# Tuning a nanobody against a ParE toxin

The starting nanobody sat with all three CDR loops on ParE, the toxin of a type II parDE toxin-antitoxin system from the Chryseobacterium group. CDR1 lay along a helix, CDR2 reached the N-terminal strand, and CDR3 spanned two helices.

Target: MYTLEIKEEANLEIIDAYSYYESQQPGLGETFFEQLGLYFKRITENPKHFEIKNNYREAYIKKFPYLIIYRIEEDNVVVYSVFNTAQNPKKKPN

Starting nanobody: QVQLVESGGGMVQPGGSLRLSCAASGFTFEYFHMSWVRRAPGKGPEWVSTIYFGSGKTSYADSVKGRFTISRDNAKNTLYLQMNSLKPEDTALYYCARDFRVKPLDPFAHWGQGTQVTVSS

The predicted pose of the binder on its target:
Amino acid sequence: MYTLEIKEEANLEIIDAYSYYESQQPGLGETFFEQLGLYFKRITENPKHFEIKNNYREAYIKKFPYLIIYRIEEDNVVVYSVFNTAQNPKKKPN
Amino acid sequence: QVQLVESGGGMVQPGGSLRLSCAASGFTFEYFHMSWVRRAPGKGPEWVSTIYFGSGKTSYADSVKGRFTISRDNAKNTLYLQMNSLKPEDTALYYCARDFRVKPLDPFAHWGQGTQVTVSS
């Protein structure tokens, strides 16, 4: 089994996603964390399952509009981004 | 309801040993890295050790390397810290924390109420 490494930028994206979902509904951030953890487990158990796109592998989180963007580096699965694939409808100027 | 409950603290003499436990509930324990963090009197939180999900890779603060051993039992949803060769400077309130990364002080980490360890003659 590979060791998971999460880049700082990806960790900030995870924190932002959690905060967003908790602001929408109490407990929704926890649902997002459970799905994220499930996919992290999948890519550490079988990192080659997802095909390479643009020099990275991408795993789509079925229940949330997020991609896990990662590479296999030696014995590590390195997560570079947890990328929001949909525009947030609450992105309004002040 | 995410819940973390630490236990196993107490008073010991220098050179003694303690084993801390953290009972976890309300989340899928095996999905997360788990950490111990301590807060000594008059100081901010100090990261002690992390154990990674999956591989079980471990990491330690320099101040505890060779003396402390972190472990987990995913079937029992329990995190452990074996503390040997205890020193007065190990006196602190010890917390377990859930995290996706090695730095357990992120703003959304959950942690328990802590268990007191006191090392004195």

Numbering is sequential along each chain, and residues belong to the nanobody unless marked as the target's. All structures and outcomes here are model predictions, plausible but never measured. Each step was built on and compared with the best design so far, called the reference.

## 1. E30D

In CDR1, E30 only grazed target K41. Shortening it was predicted to strengthen binding greatly, and this became the reference. D30 had no lasting contact, but hydrogen bonds appeared from Y52 to target E5 and from D106 to target N11, suggesting an indirect benefit through loop positioning.

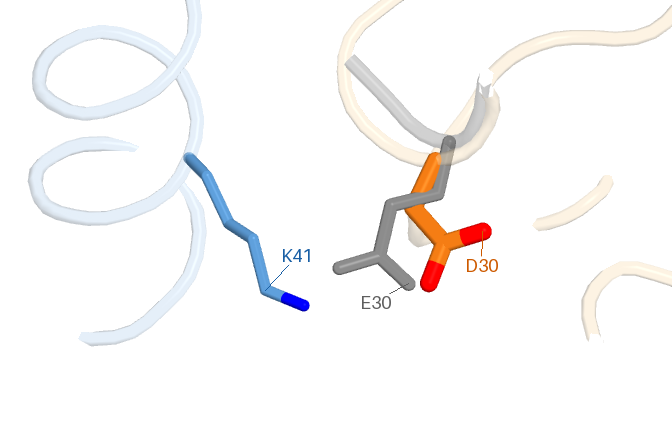
E30D beside target K41, with the old side chain gray, the new one orange and target residues blue. Only one of the repeated predictions is pictured each time, with dashes for its possible hydrogen bonds; the text goes by what most predictions agree on, which may be fewer bonds.

## 2. G54D and D99T

G54 in CDR2 brushed target M1, while D99 in CDR3 had no stable partner. Predicted binding hardly changed, so the reference stayed. Neither new residue engaged the target. K57 gained packing against target T3, perhaps offsetting contacts lost by Y52 and F53.

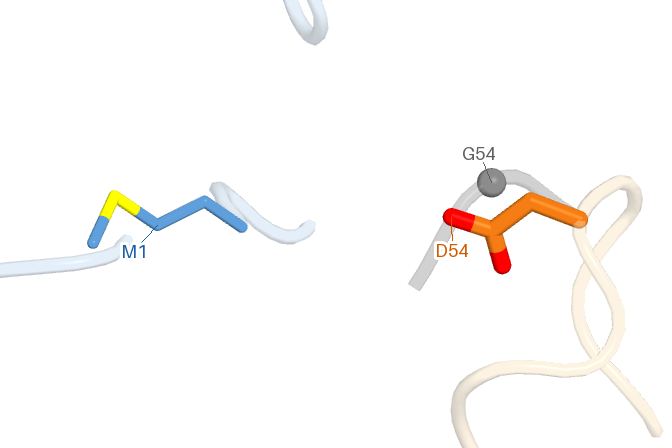
G54D beside target M1.

## 3. H33Y, Y52N and D99S

H33 in CDR1 hydrogen-bonded to the backbone of target L4. Y52 in CDR2 rested on target T3 and hydrogen-bonded to target E5, and D99 was unengaged. The predicted effect was neutral, and the swaps were dropped. Y33 kept the backbone bond and added packing on target L4, possibly compensating for N52, which lost both contacts. S99 stayed unengaged.

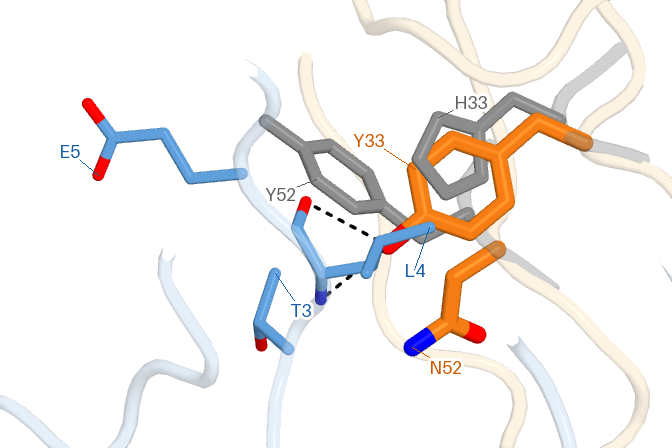
Y52N and H33Y with target T3, L4 and E5.

## 4. R101N and F108M

In CDR3, R101 formed a salt bridge with target E8 and leaned on target N11, while F108 covered target I15 and Y18. The pair was predicted to weaken binding and was discarded. N101 hydrogen-bonded to target N11, and M108 packed against target I15, Y18 and F33. The lost salt bridge is a plausible cause, though neither swap was tried alone.

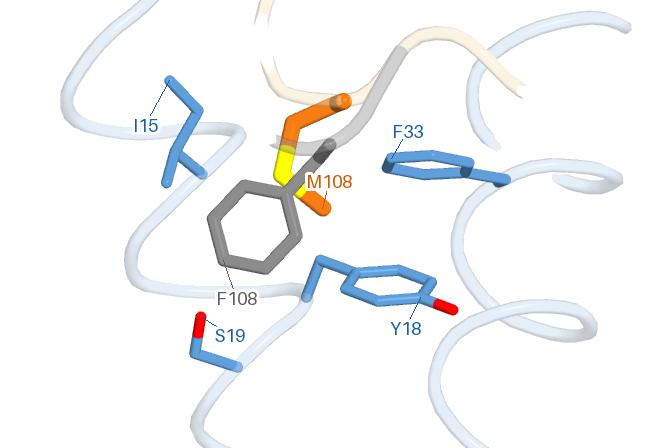
F108M with target I15, Y18, S19 and F33.

## 5. V102Y

V102 in CDR3 made only glancing contact with target E5. The predicted effect was strongly negative, so valine stayed. Y102 lay against target N11, while Y31, Y52 and F100 each lost a contact. Accommodating the bulky ring may have disturbed the surrounding loops.

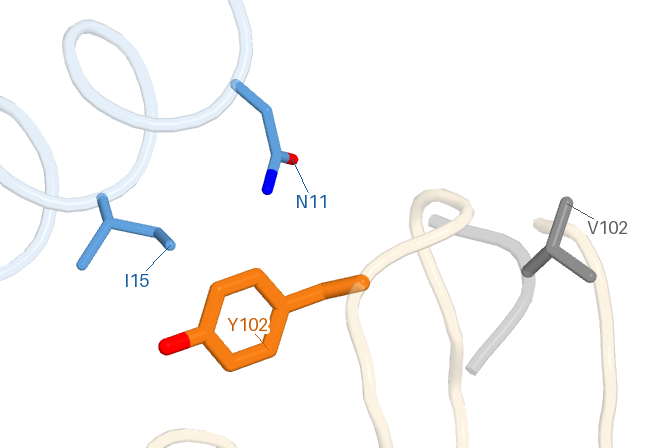
V102Y near target N11 and I15, with the old binder laid onto the new pose.

## 6. Y52G

This swap removed the side chain that met target T3 and E5. It was predicted to diminish binding, and the reference stood. Glycine held neither contact, and new packing between K57 and target T3 apparently fell short of replacing them. Unlike step 3, there was no Y33 to offer possible compensation.

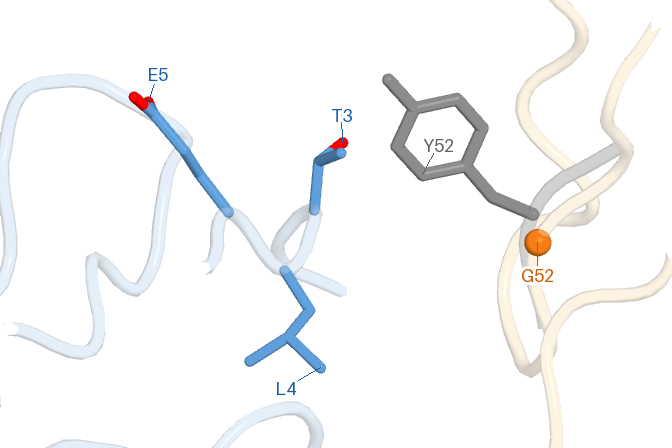
Y52G with target T3, L4 and E5.

## 7. S55A

S55 in CDR2 touched target M1 and hydrogen-bonded to target T3. Alanine was predicted to weaken binding sharply and was rejected. Both contacts vanished and the nanobody shifted, suggesting that the hydroxyl helped fasten CDR2 to the strand.

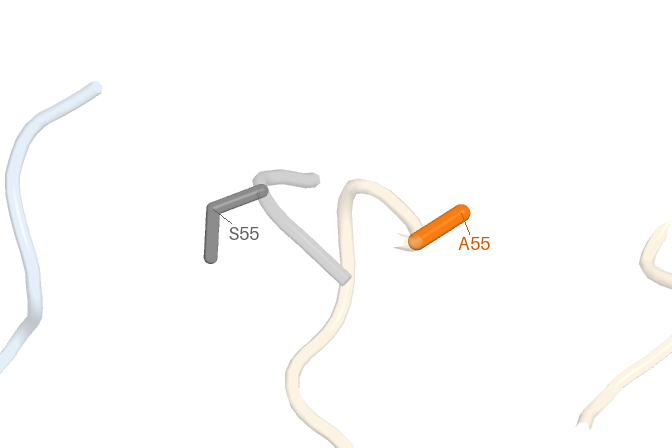
S55A with the old binder laid onto the new pose and no target residue close enough to draw.

## 8. T28R and D106Y

T28 in CDR1 hydrogen-bonded to target E34, while D106 in CDR3 bonded to target N11 and touched target I15. Together the swaps had a large negative predicted effect, and neither was kept. R28 merely rested against target E34, and Y106 skimmed target N11. Losing hydrogen bonds at either site could have contributed.

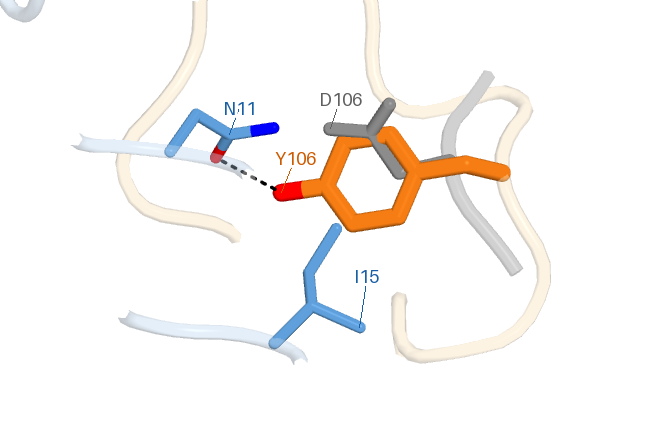
D106Y with target N11 and I15.

## 9. S55T and D99T

S55 met target M1 and T3, whereas D99 still lacked a partner. These swaps were predicted to boost binding and entered the reference. T55 preserved serine's contacts and added packing on target T3, and R101 gained a hydrogen bond to the backbone of target I6. Since T99 made no steady contact, keeping the hydroxyl while adding a methyl at 55 is the likelier explanation, though it was not isolated.

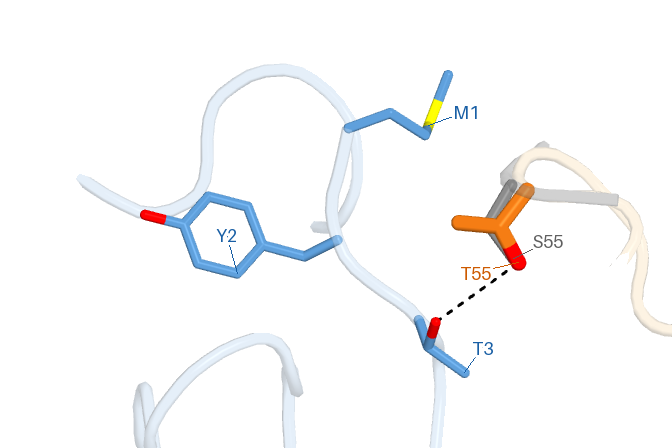
S55T with target M1, Y2 and T3.

## 10. T28K

T28 was still hydrogen-bonded to target E34. Lysine left predicted binding about level, so threonine remained. K28 packed against target E34 without those bonds. They therefore seemed dispensable, which casts suspicion on D106Y in step 8, although arginine need not behave like lysine.

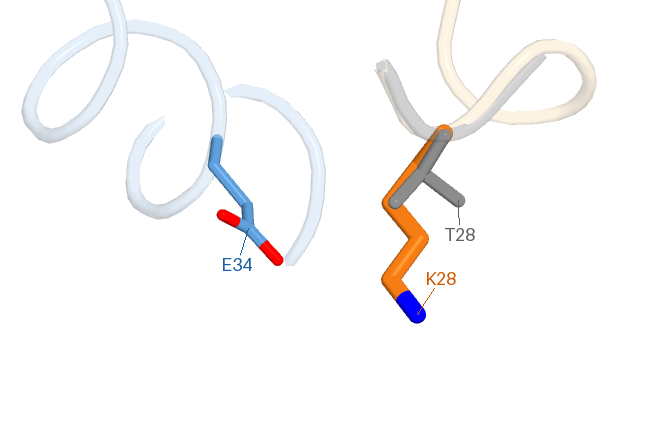
T28K beside target E34.

## 11. F53W

F53 in CDR2 nestled among target L4, F40 and K41. Enlarging it was predicted to diminish binding severely, and phenylalanine was retained. The variant could not be placed reliably, so its contacts are unknown. This spot between strand and helix may be too tight for tryptophan.

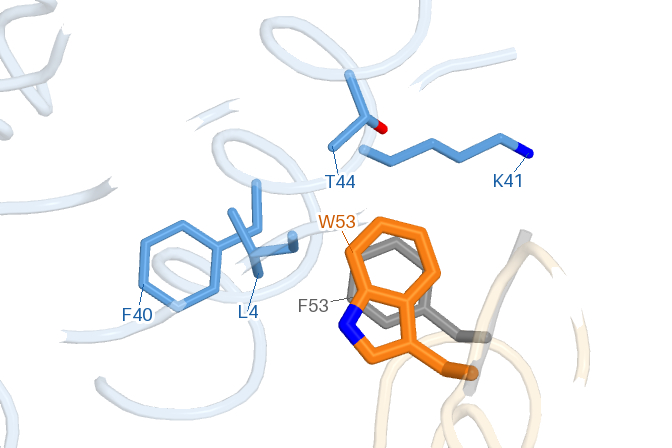
F53W with target L4, F40, K41 and T44.

## 12. Y31R and H33L

In CDR1, Y31 lay across target E34, G37, L38 and K41, and H33 bonded to the backbone of target L4. The reference held, as the predicted effect was strongly negative. R31 gained a salt bridge and a backbone hydrogen bond with target E34, but L33 lost hold of the strand and the nanobody moved. Leucine's side chain cannot hydrogen-bond, and the new charge pair apparently could not offset the combined losses.

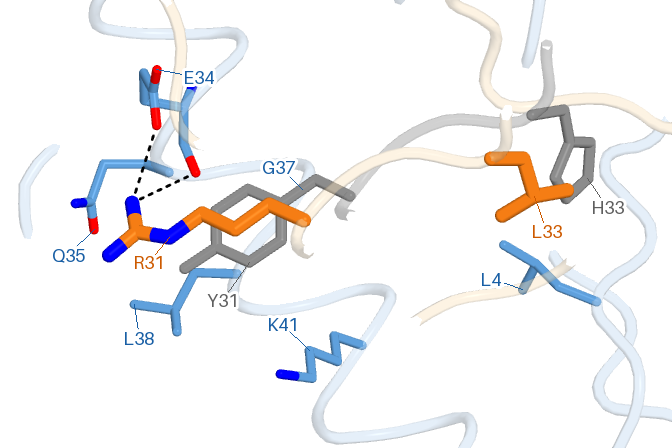
Y31R and H33L with target L4, E34, Q35, G37, L38 and K41.

## 13. Y31E and F53T

Both original rings met the helix around target K41, with F53 also reaching target L4. Replacing them was predicted to weaken binding greatly, so both stayed. No dependable binding arrangement emerged. Smaller polar side chains probably gave up too much hydrophobic packing.

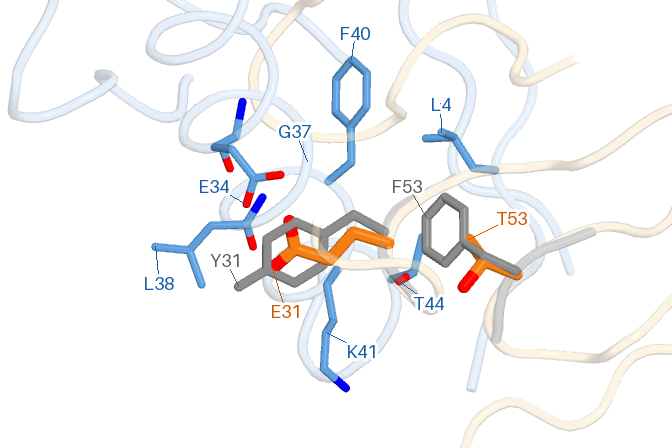
Y31E and F53T laid onto the earlier pose, near target L4, E34, G37, L38, F40 and K41.

## 14. T55V and R98E

T55 touched target M1 and hydrogen-bonded to target T3. R98 in CDR3 formed a salt bridge with target E30 and lay against target F33. A large negative predicted effect ruled the pair out. The model found no convincing placement, but chemistry suggests two liabilities: valine lacks the hydroxyl, and glutamate would face a like charge.

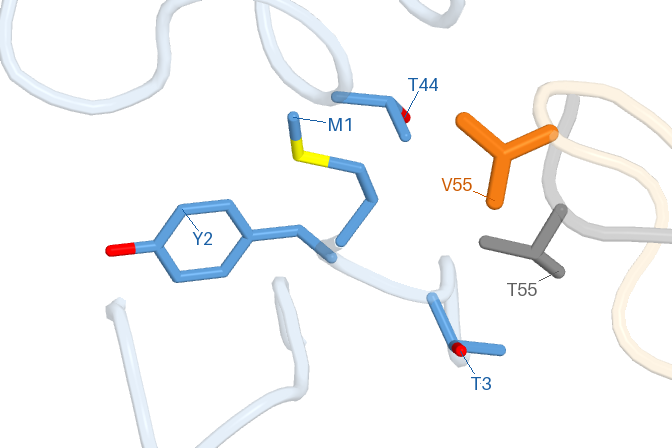
T55V with target M1, Y2, T3 and T44.

## 15. R98L

Here only R98, the partner of target E30 and F33, changed. Leucine was predicted to diminish binding steeply and was not adopted. The pose was again uncertain. Hydrophobic character alone seemed a poor substitute for arginine's reach and positive charge.

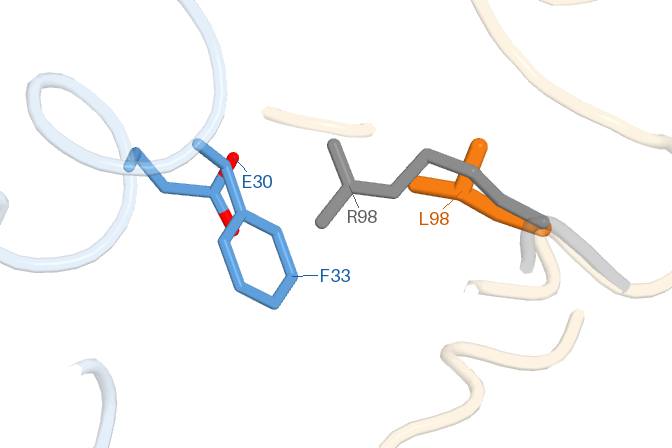
R98L laid onto the earlier pose, beside target E30 and F33.

## 16. G54N, F100W and F108N

G54 grazed target M1. In CDR3, F100 sat against target I6, L36, G37 and F40, and F108 against target I15, Y18 and F33. The trio was predicted to strengthen binding and became the reference.

W100 kept phenylalanine's contacts and also reached target L4, I14 and F33. N54 packed against target M1 and hydrogen-bonded to target T44, while N108 retained only target I15. Fuller occupation of the hydrophobic groove and the added bond may both have helped, but their shares cannot be separated.

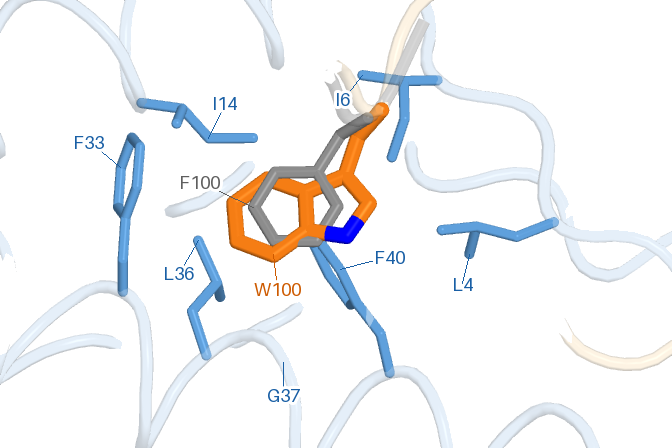
F100W with target L4, I6, I14, F33, L36, G37 and F40.

## 17. Y52N and W100F

Y52 met target T3 and E5, and W100 filled the groove. The predicted effect was large and negative, leaving the reference unchanged. N52 only brushed target T3, F100 no longer reached target L4 or I14, and H33 and T55 lost their hydrogen bonds to the strand. Each replacement residue had been tolerated earlier, so loosening strand and groove together in this background may explain the drop.

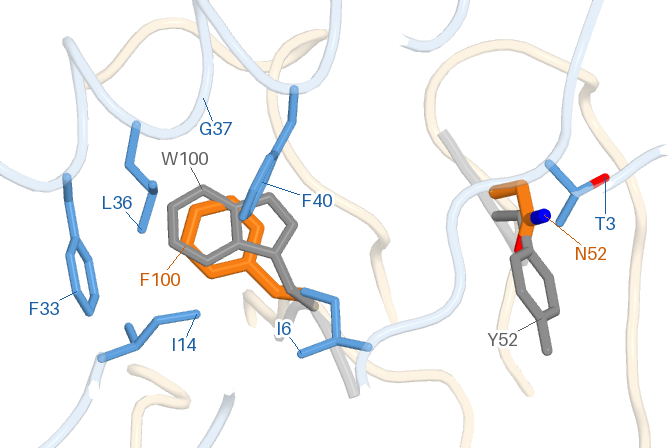
W100F and Y52N with target T3, I6, I14, F33, L36, G37 and F40.

## 18. N54Y, W100Y and H110K

N54 engaged target M1 and T44, W100 occupied the groove, and H110 in CDR3 had no lasting contact. This combination was predicted to weaken binding greatly and was set aside. No trustworthy pose was available to explain why. Crowding at 54 or burying a hydroxyl at 100 are possibilities.

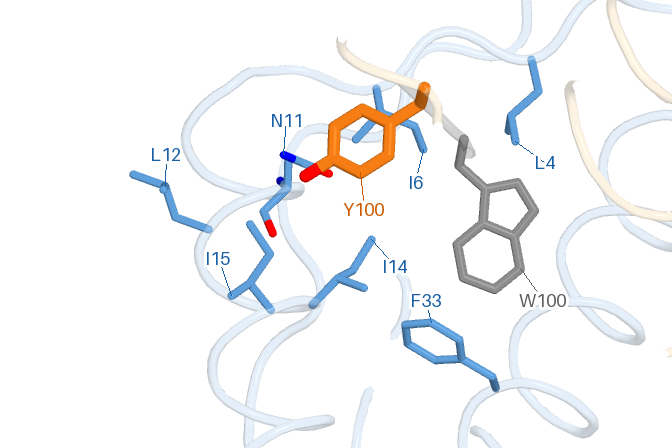
W100Y laid onto the earlier pose, near target L4, I6, N11, L12, I14, I15 and F33.

## The final design and what this target wants

The best design came from step 16 and carried E30D, G54N, S55T, D99T, F100W and F108N. It had a confidently modelled interface and was predicted to bind far better than the start.

Final nanobody: QVQLVESGGGMVQPGGSLRLSCAASGFTFDYFHMSWVRRAPGKGPEWVSTIYFNTGKTSYADSVKGRFTISRDNAKNTLYLQMNSLKPEDTALYYCARTWRVKPLDPNAHWGQGTQVTVSS

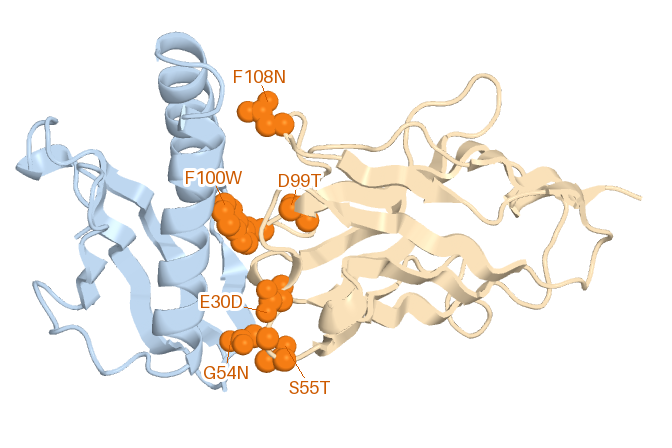
The final complex, with the target pale blue, the binder pale orange and side chains changed from the start as orange spheres.

The predictions favor an aromatic core: tryptophan at 100 in the hydrophobic groove, phenylalanine at 53 between strand and helix, and tyrosine at 31 along that helix. Around it they favor hydrogen bonds to the target's N-terminal strand from H33, Y52, R101 and a small hydroxyl-bearing residue at 55, with N54 reaching target T44. They also favor arginine at 98 opposite target E30, and aspartate over glutamate at the nanobody's own position 30.

The clearest things to avoid, judging from single swaps, are extra bulk at 53 or 102, glycine at 52, and loss of the hydroxyl at 55 or the positive charge at 98.